Interviewer: The target is a bacterial Crp/Fnr family transcriptional regulator: MRPDMTETTKPHGTLTDEKLWHLQHCPLFSGISRQEMEHLRNVTIMVKLEPEDRILSDADDPNAIWFIKEGLMSLTYGDADGKDATVLLLGPGDLFGGMEGVENLDYSQNLAALKPTVLCRMTQIQMEGLLNKHPEIGYRITKFSWRRIARLQQRLAEIMTKSVRVRLATMLVNLSTDYGADLPEGGRSVGLTITHDDLARLVGSSREMVSKVMSSFRDEGFIRSSRKQINITDLPGLQQMAES

The starting minibinder is: MSKAEKEIKKQIKKARKVLKEKATLEELQKAIEELAVVLERNINTDEKELIKELYKLSRELLDKYIKQYIKEVSS

Here is the predicted structure of the unmutated complex.
Amino acid sequence: MRPDMTETTKPHGTLTDEKLWHLQHCPLFSGISRQEMEHLRNVTIMVKLEPEDRILSDADDPNAIWFIKEGLMSLTYGDADGKDATVLLLGPGDLFGGMEGVENLDYSQNLAALKPTVLCRMTQIQMEGLLNKHPEIGYRITKFSWRRIARLQQRLAEIMTKSVRVRLATMLVNLSTDYGADLPEGGRSVGLTITHDDLARLVGSSREMVSKVMSSFRDEGFIRSSRKQINITDLPGLQQMAES
Amino acid sequence: MSKAEKEIKKQIKKARKVLKEKATLEELQKAIEELAVVLERNINTDEKELIKELYKLSRELLDKYIKQYIKEVSS
Repeated sequence: MRPDMTETTKPHGTLTDEKLWHLQHCPLFSGISRQEMEHLRNVTIMVKLEPEDRILSDADDPNAIWFIKEGLMSLTYGDADGKDATVLLLGPGDLFGGMEGVENLDYSQNLAALKPTVLCRMTQIQMEGLLNKHPEIGYRITKFSWRRIARLQQRLAEIMTKSVRVRLATMLVNLSTDYGADLPEGGRSVGLTITHDDLARLVGSSREMVSKVMSSFRDEGFIRSSRKQINITDLPGLQQMAES
Repeated sequence: MSKAEKEIKKQIKKARKVLKEKATLEELQKAIEELAVVLERNINTDEKELIKELYKLSRELLDKYIKQYIKEVSS
């Protein structure tokens, strides 16, 4: 009997087949039986977003949990007036919701897709049912909360102590690690089509300053950019700058 | 009561106290970290309702952390 190769490749077909593939390849659900995975498929809702699409609050279950299977979202936290206070990137393996920001009068949050994105949604009742059978999922979700806090603390610390030049170097290295690939000619792609305006929001600077720094990085041989691609040509140099 | 039940109930009480009182970002971060450790240690427990309560408290702690974080960054 040959191995079942379809479990490691994304199915070509219907949304239902694709949903099962995404659930089977989610670390959150590791160790769940095939029968239970089929049930999970039947009770979750899969949502596909195009760039600039947003997730609006879901009045049916404000405590719903969303998890990202494919793509990239920006998560913007704003103060009570809606002014941006911080921006984070959420990608495959990240989650949002589940009491987070529900009925909060002191801050706002917005999720928007930066590239084609696949999400799964689970209600609070469905999550509680899953926890009855698989308490390890609760621990895994709590670890995502811990990671969210670490990312917020790192952002605050960097803004308070590092130049825009250093923060941008750090951002490019992190993006290349998370979304990039090694290039045949040497170096590493950033792996995203990302604008200077997007980078400015992520590092907490102006678009003009980011453009200046990016031009400097190009002149110094750290990066090469083309129409839709940023490639790191001297990763050790950029990494050393990020660590300064 | 079992070792698991005692540990989980102690953590629930501690997390509820942090949620009710004023807490720094550091205290909230520590509370979530400690809660995650207790969840990990008790992953095979029969105390399903207590585990669900810990999970809910972890989400509430995150929400409070974000609320406090936004307040500090915006001021």

Designer: All structures and outcomes here are computed predictions, untested by experiment.

Interviewer: Binder Lys52 rests against target Glu128. Tell me whether Lys52Ile affects binding.

Designer: It seems to: predicted binding improves. Isoleucine keeps that contact and adds target Leu131 and Asn132, although binder Lys48 loses a hydrogen bond. Covering the nonpolar Leu131 probably helps. This becomes the parent sequence.

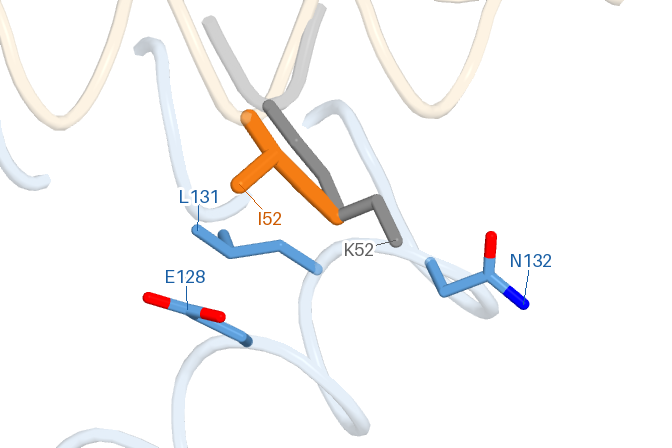
Lys52Ile, with the old side chain gray, the new one orange, and target Glu128, Leu131 and Asn132 blue. In every panel, a dashed line is a polar contact in that particular model; only those that persist from model to model count as bonds in the text.

Interviewer: Next to that isoleucine, binder Lys56 forms a salt bridge with target Glu128. Do Ile52Phe and Lys56Thr improve complementarity?

Designer: No, predicted binding worsens sharply. Phenylalanine misses target Asn132, and threonine gives up the salt bridge, only grazing target Met99. Either loss could contribute.

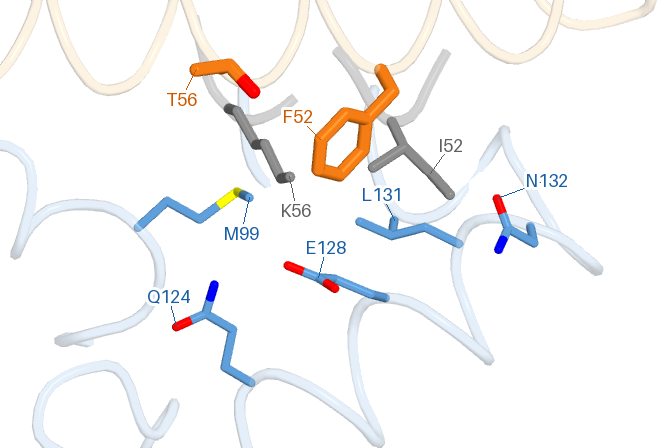
Ile52Phe and Lys56Thr beside target Met99, Glu128, Leu131 and Asn132.

Interviewer: Binder Leu39 touches target Tyr139 and Thr142, while binder Ser74 has no consistent partner. Do Leu39Phe and Ser74Asn cost us anything?

Designer: No, they bring a large predicted gain. Phenylalanine lies against target Gly138 and Tyr139, where glycine may leave room for a ring. Asparagine hydrogen-bonds to target Asp79 and the Lys83 backbone, and touches Ala85. Their contributions can't be separated, and both enter the parent sequence.

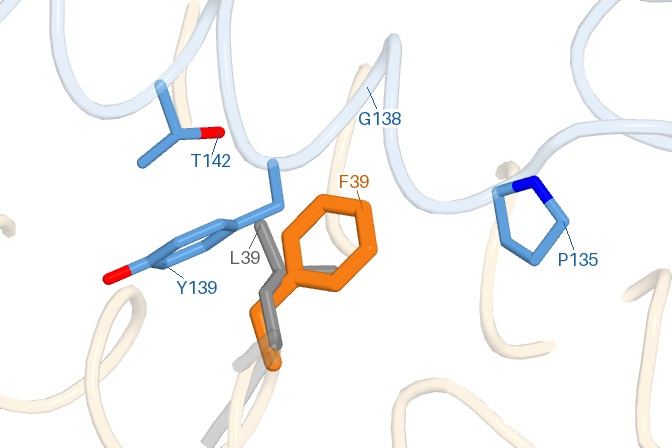
Leu39Phe beside target Gly138, Tyr139 and Thr142.

Interviewer: Binder Lys48 hydrogen-bonds to the backbone of target Asn132. Will Lys48Ile, with Phe39Asn replacing that ring, engage the target more strongly?

Designer: No, far less strongly in the prediction. Isoleucine touches target Asn132 and Pro135 but cannot make that bond. Asparagine bonds to target Thr142 but leaves Gly138, and binder Glu40 loses its bond to target Tyr139. The new contacts apparently can't compensate.

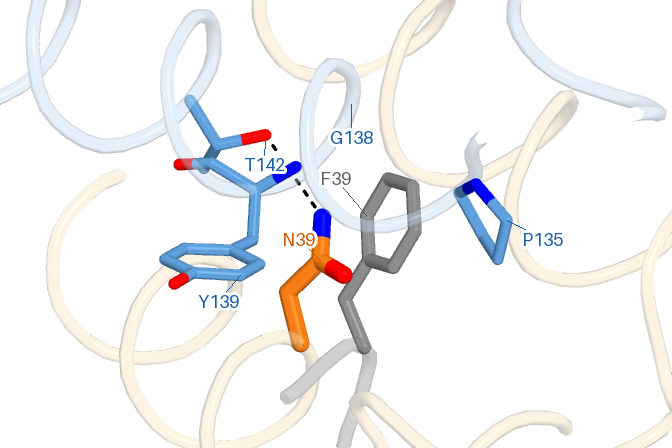
Phe39Asn beside target Gly138, Tyr139 and Thr142.

Interviewer: Binder Ile43 touches target Pro135 and Glu136. Binder Glu60 touches target Glu100, and binder Asp63 and Tyr65 hydrogen-bond to target Tyr107 and Gln153, respectively. Does the Ile43Leu, Glu60Arg, Asp63Ser, Tyr65Phe variant bind more tightly than the parent sequence?

Designer: Yes, it is predicted to bind more tightly. Leucine keeps the same partners, and arginine only brushes target Met99. Serine retains the Tyr107 bond and meets Glu100, while phenylalanine lies against target Ile149, Leu152 and Gln153. Removing two negative charges near Glu100 may ease repulsion, though no mutation is isolated. All four join the parent sequence.

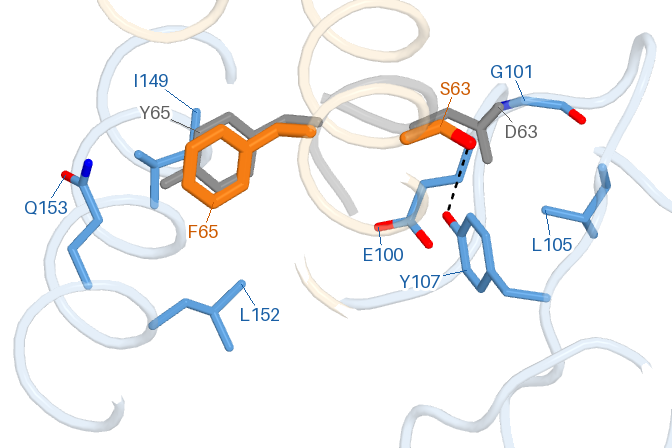
Asp63Ser and Tyr65Phe beside target Glu100, Tyr107, Ile149, Leu152 and Gln153.

Interviewer: Binder Glu33 and Glu40 hydrogen-bond to target Trp146 and Tyr139, respectively. Binder Lys56 pairs with target Glu128, and binder Arg60 has little contact. Tell me whether Glu33Lys, Glu40Asp, Lys56Glu and Arg60Pro affect binding.

Designer: They seem to: predicted binding weakens greatly. Both hydrogen bonds disappear, and binder Glu56 puts a negative charge beside target Glu128. Repulsion is a likely contributor, and proline may also strain the helix.

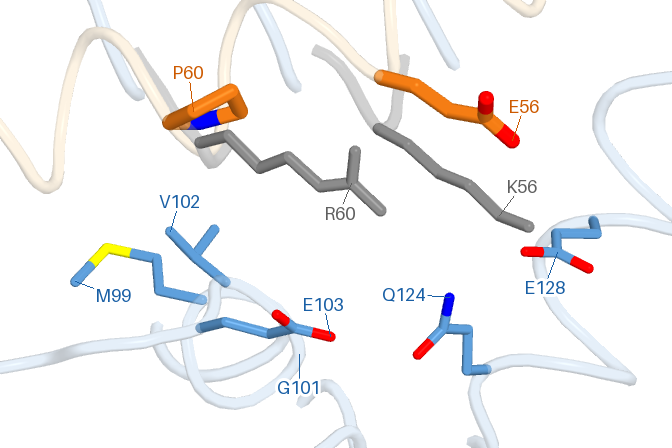
Lys56Glu and Arg60Pro beside target Met99, Val102 and Glu128.

Interviewer: Binder Tyr55 sits against target Met127, Leu131 and Ile141. Binder Ser63 and Ile66 both contact target Tyr107, and binder Val73 touches target Ala85. Do Tyr55Gly, Ser63Phe, Ile66Met and Val73Tyr improve complementarity?

Designer: No, modelled binding is far worse. The binder can't be placed reliably, so its new contacts are unknown. Stripping a ring from a hydrophobic patch while adding bulk elsewhere could spoil the fit.

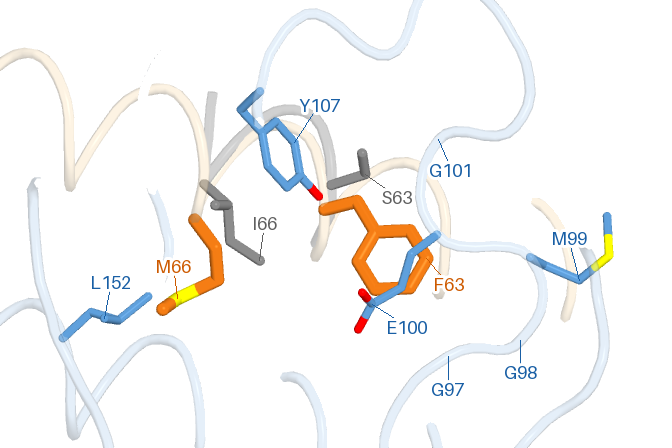
Ser63Phe and Ile66Met, overlaid on the parent sequence's pose, beside target Met99, Glu100 and Tyr107.

Interviewer: Binder Lys67 touches target Tyr107 and forms a salt bridge with target Asp106. Does Lys67Leu cost us anything?

Designer: No cost; predicted binding holds. Leucine touches both residues, suggesting that the salt bridge is dispensable. With no gain, the parent sequence keeps lysine.

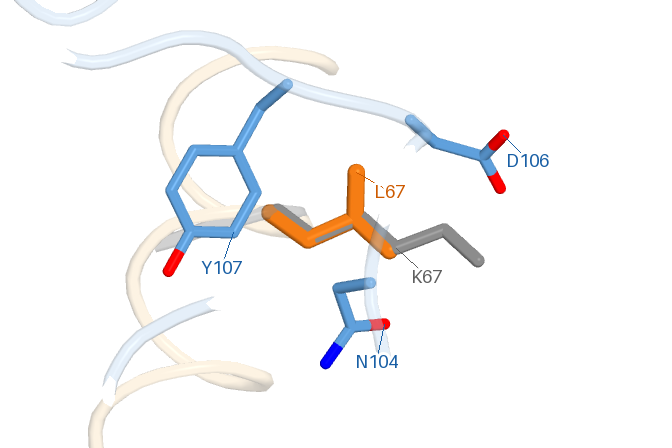
Lys67Leu beside target Asp106 and Tyr107.

Interviewer: Binder Leu62 and Phe65 both meet target Ile149, while binder Glu33 and Asn74 bond to target Trp146 and Asp79, respectively. Will Glu33Thr, Leu62Phe, Phe65Trp and Asn74Trp engage the target more strongly?

Designer: No, far less strongly, by prediction. The binder shifts, leaving positions 33, 62 and 65 with little contact. Binder Trp74 touches target Ala85 and Gly204 but lacks asparagine's hydrogen bonds. Three larger side chains may not fit the original arrangement.

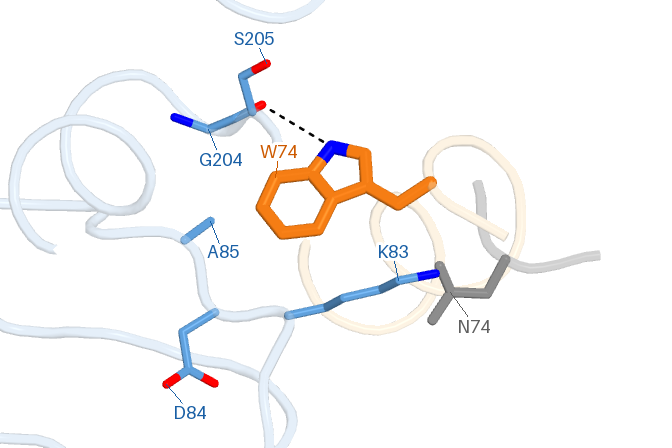
Asn74Trp, with the old binder overlaid on the new pose, beside target Lys83, Ala85 and Gly204.

Interviewer: Binder Arg59 pairs with target Glu100 and hydrogen-bonds to target Ser145 and the Gly97 backbone. Binder Glu33, Phe39 and Leu43 line the target helix from Pro135 to Trp146. Does the Glu33Phe, Phe39Leu, Leu43Ile, Arg59Lys variant bind more tightly?

Designer: No, it is expected to bind much less tightly. Lysine keeps the Gly97 bond but loses Glu100 and Ser145. The other positions give up the Trp146 bond and contact with target Gly138 and Pro135. These losses may add up.

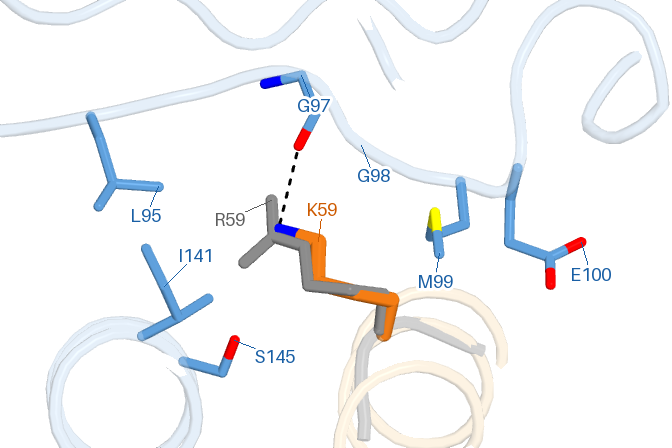
Arg59Lys beside target Gly97, Glu100 and Ser145.

Interviewer: Binder Gln29 and Ser63 hydrogen-bond to target Gln153 and Tyr107, respectively. Tell me whether Gln29Lys and Ser63Ala affect binding.

Designer: They don't appear to in the prediction. Lysine preserves the Gln153 bond, while alanine only skims target Met99 and Tyr107. Serine's hydroxyl therefore looks optional. The parent sequence stays.

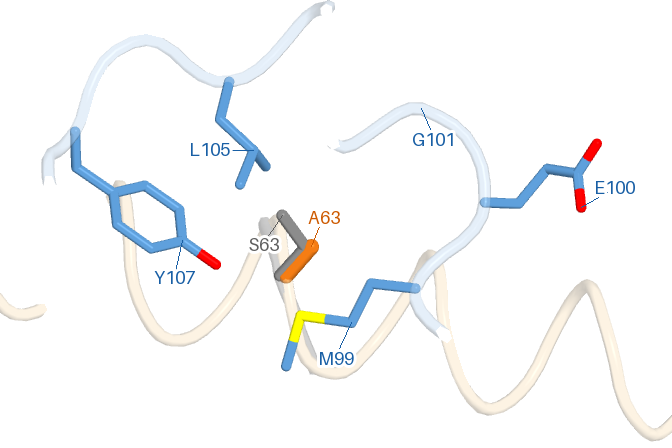
Ser63Ala beside target Met99, Glu100 and Tyr107.

Interviewer: That serine also touches target Glu100, and binder Phe39 covers target Gly138 and Tyr139. Do Phe39Ser and Ser63Leu improve complementarity?

Designer: No, computed binding worsens greatly. The binder moves, its Ser39 finds no lasting partner, and leucine meets target Met99, Val102 and Leu105. The missing ring, the extra bulk at 63, or both may be responsible.

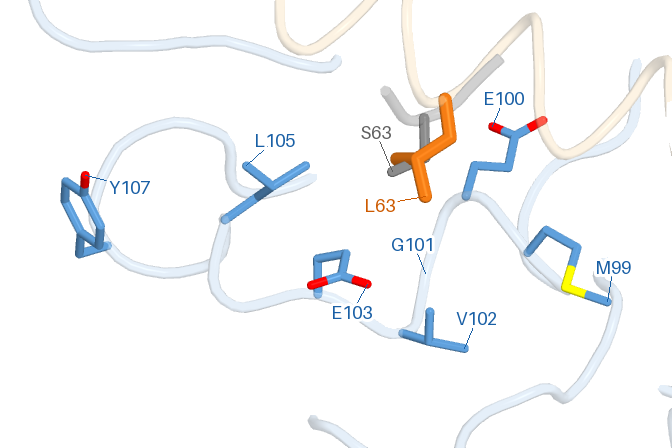
Ser63Leu beside target Met99, Val102 and Leu105.

Interviewer: Binder Ile52 now touches target Glu128 and Leu131. Does reverting it with Ile52Lys cost us anything?

Designer: No cost is predicted. In this background lysine also reaches Leu131, which may explain why isoleucine's earlier advantage disappears. The parent sequence keeps isoleucine.

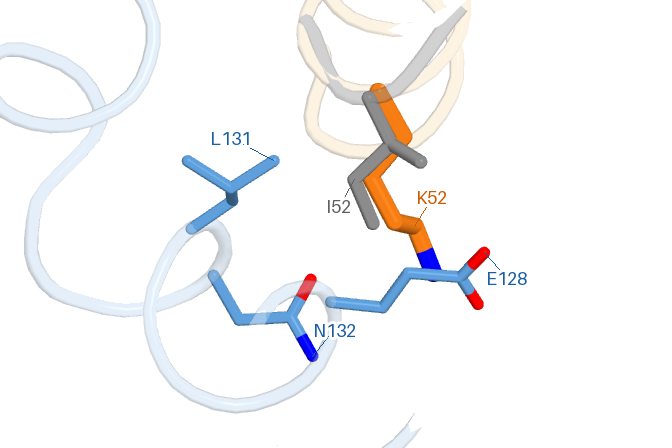
Ile52Lys beside target Glu128, Leu131 and Asn132.

Interviewer: Binder Tyr69 nestles against target Thr86, Leu152 and Leu156, and bonds to the Leu152 backbone. Will Tyr69Gly let the binder engage more strongly?

Designer: No, predicted binding is far weaker. Glycine retains only a glancing contact with Leu156. This single mutation suggests that tyrosine is an anchor, although glycine may also loosen the helix.

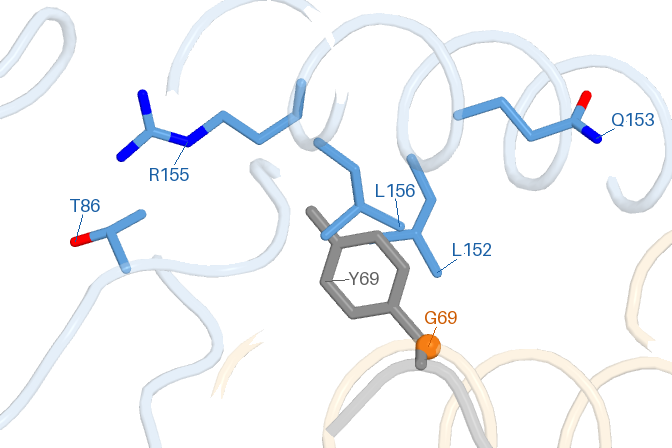
Tyr69Gly beside target Thr86, Leu152 and Leu156.

Interviewer: Binder Arg59 contacts target Gly97, Met99, Glu100, Ile141 and Ser145. Does the Arg59Gln variant bind more tightly than the parent sequence?

Designer: No, about as tightly, as modelled. Glutamine keeps the Met99 contact and Ser145 bond, so arginine's other interactions seem to add little net benefit. Arginine stays.

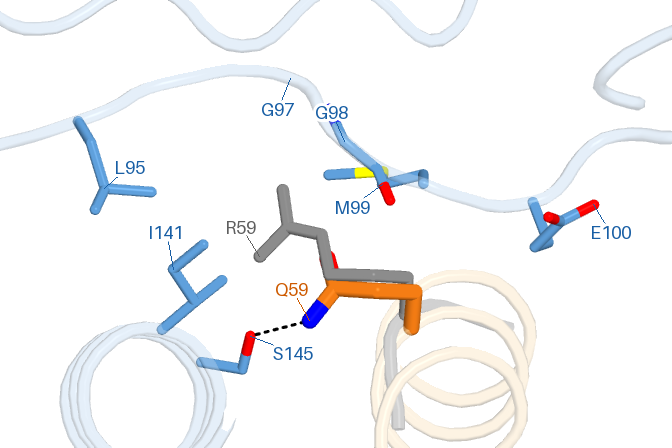
Arg59Gln beside target Met99, Glu100 and Ser145.

Interviewer: Take that arginine together with binder Ile52, which lies on target Glu128 and Leu131. Tell me whether Ile52His and Arg59Gly affect binding.

Designer: They don't appear to; predicted binding is similar. Histidine keeps both contacts and hydrogen-bonds to target Asn132 and the Glu128 backbone. Glycine makes a backbone-to-backbone hydrogen bond with target Met99. These bonds may offset whatever arginine contributes. Neither mutation is kept.

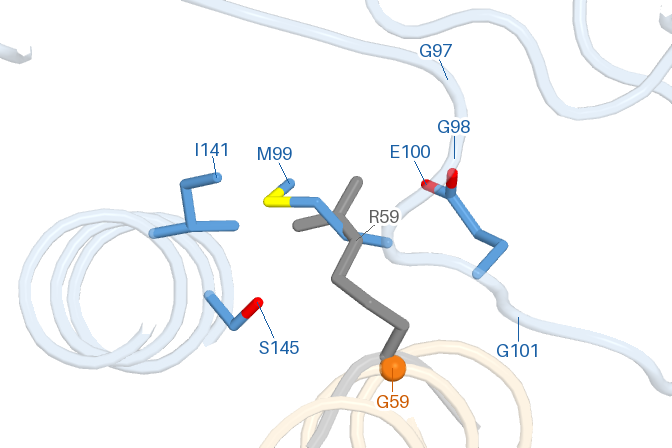
Arg59Gly beside target Gly97, Met99 and Glu100.

Interviewer: Which sequence ranks best overall?

Designer: The one carrying Leu39Phe, Ile43Leu, Lys52Ile, Glu60Arg, Asp63Ser, Tyr65Phe and Ser74Asn. It has a confidently modelled interface and is predicted to bind far better than the start: MSKAEKEIKKQIKKARKVLKEKATLEELQKAIEELAVVFERNLNTDEKELIIELYKLSRRLLSKFIKQYIKEVNS

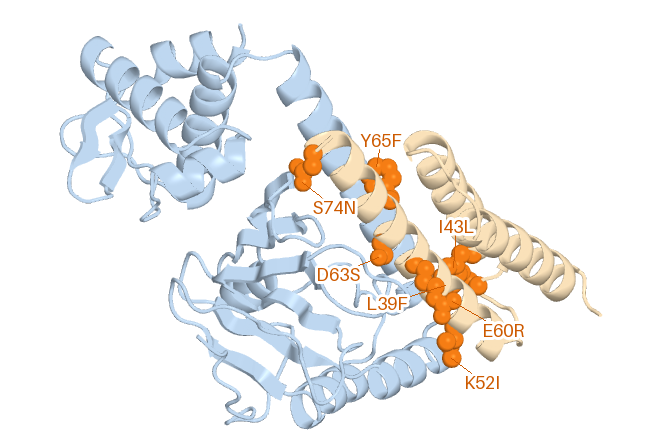
The final complex, with the target pale blue, the binder pale orange, and side chains that differ from the start as orange spheres.

Interviewer: What does this target want from a binder?

Designer: The predictions favor aromatic side chains along its helices. The clearest case is binder Tyr69, against target Leu152 and Leu156. Binder Phe39, over target Gly138 and Tyr139, also looks important: every variant removing it fares far worse, though always alongside other mutations. Combined mutations likewise suggest keeping binder Tyr55, Leu62 and Phe65 on their hydrophobic patches.

Among polar contacts, the predictions tentatively favor binder Lys56 opposite target Glu128, and hydrogen bonds from binder Glu33, Glu40 and Asn74. Binder position 63 suits a small residue such as serine or alanine. Positions 52, 59 and 67 accept quite different side chains, so a residue with many contacts is not necessarily essential.

The predictions argue against glycine at the aromatic positions, proline within the binding helix, negative charge facing target Glu128, and added bulk at binder positions 62, 63 and 65.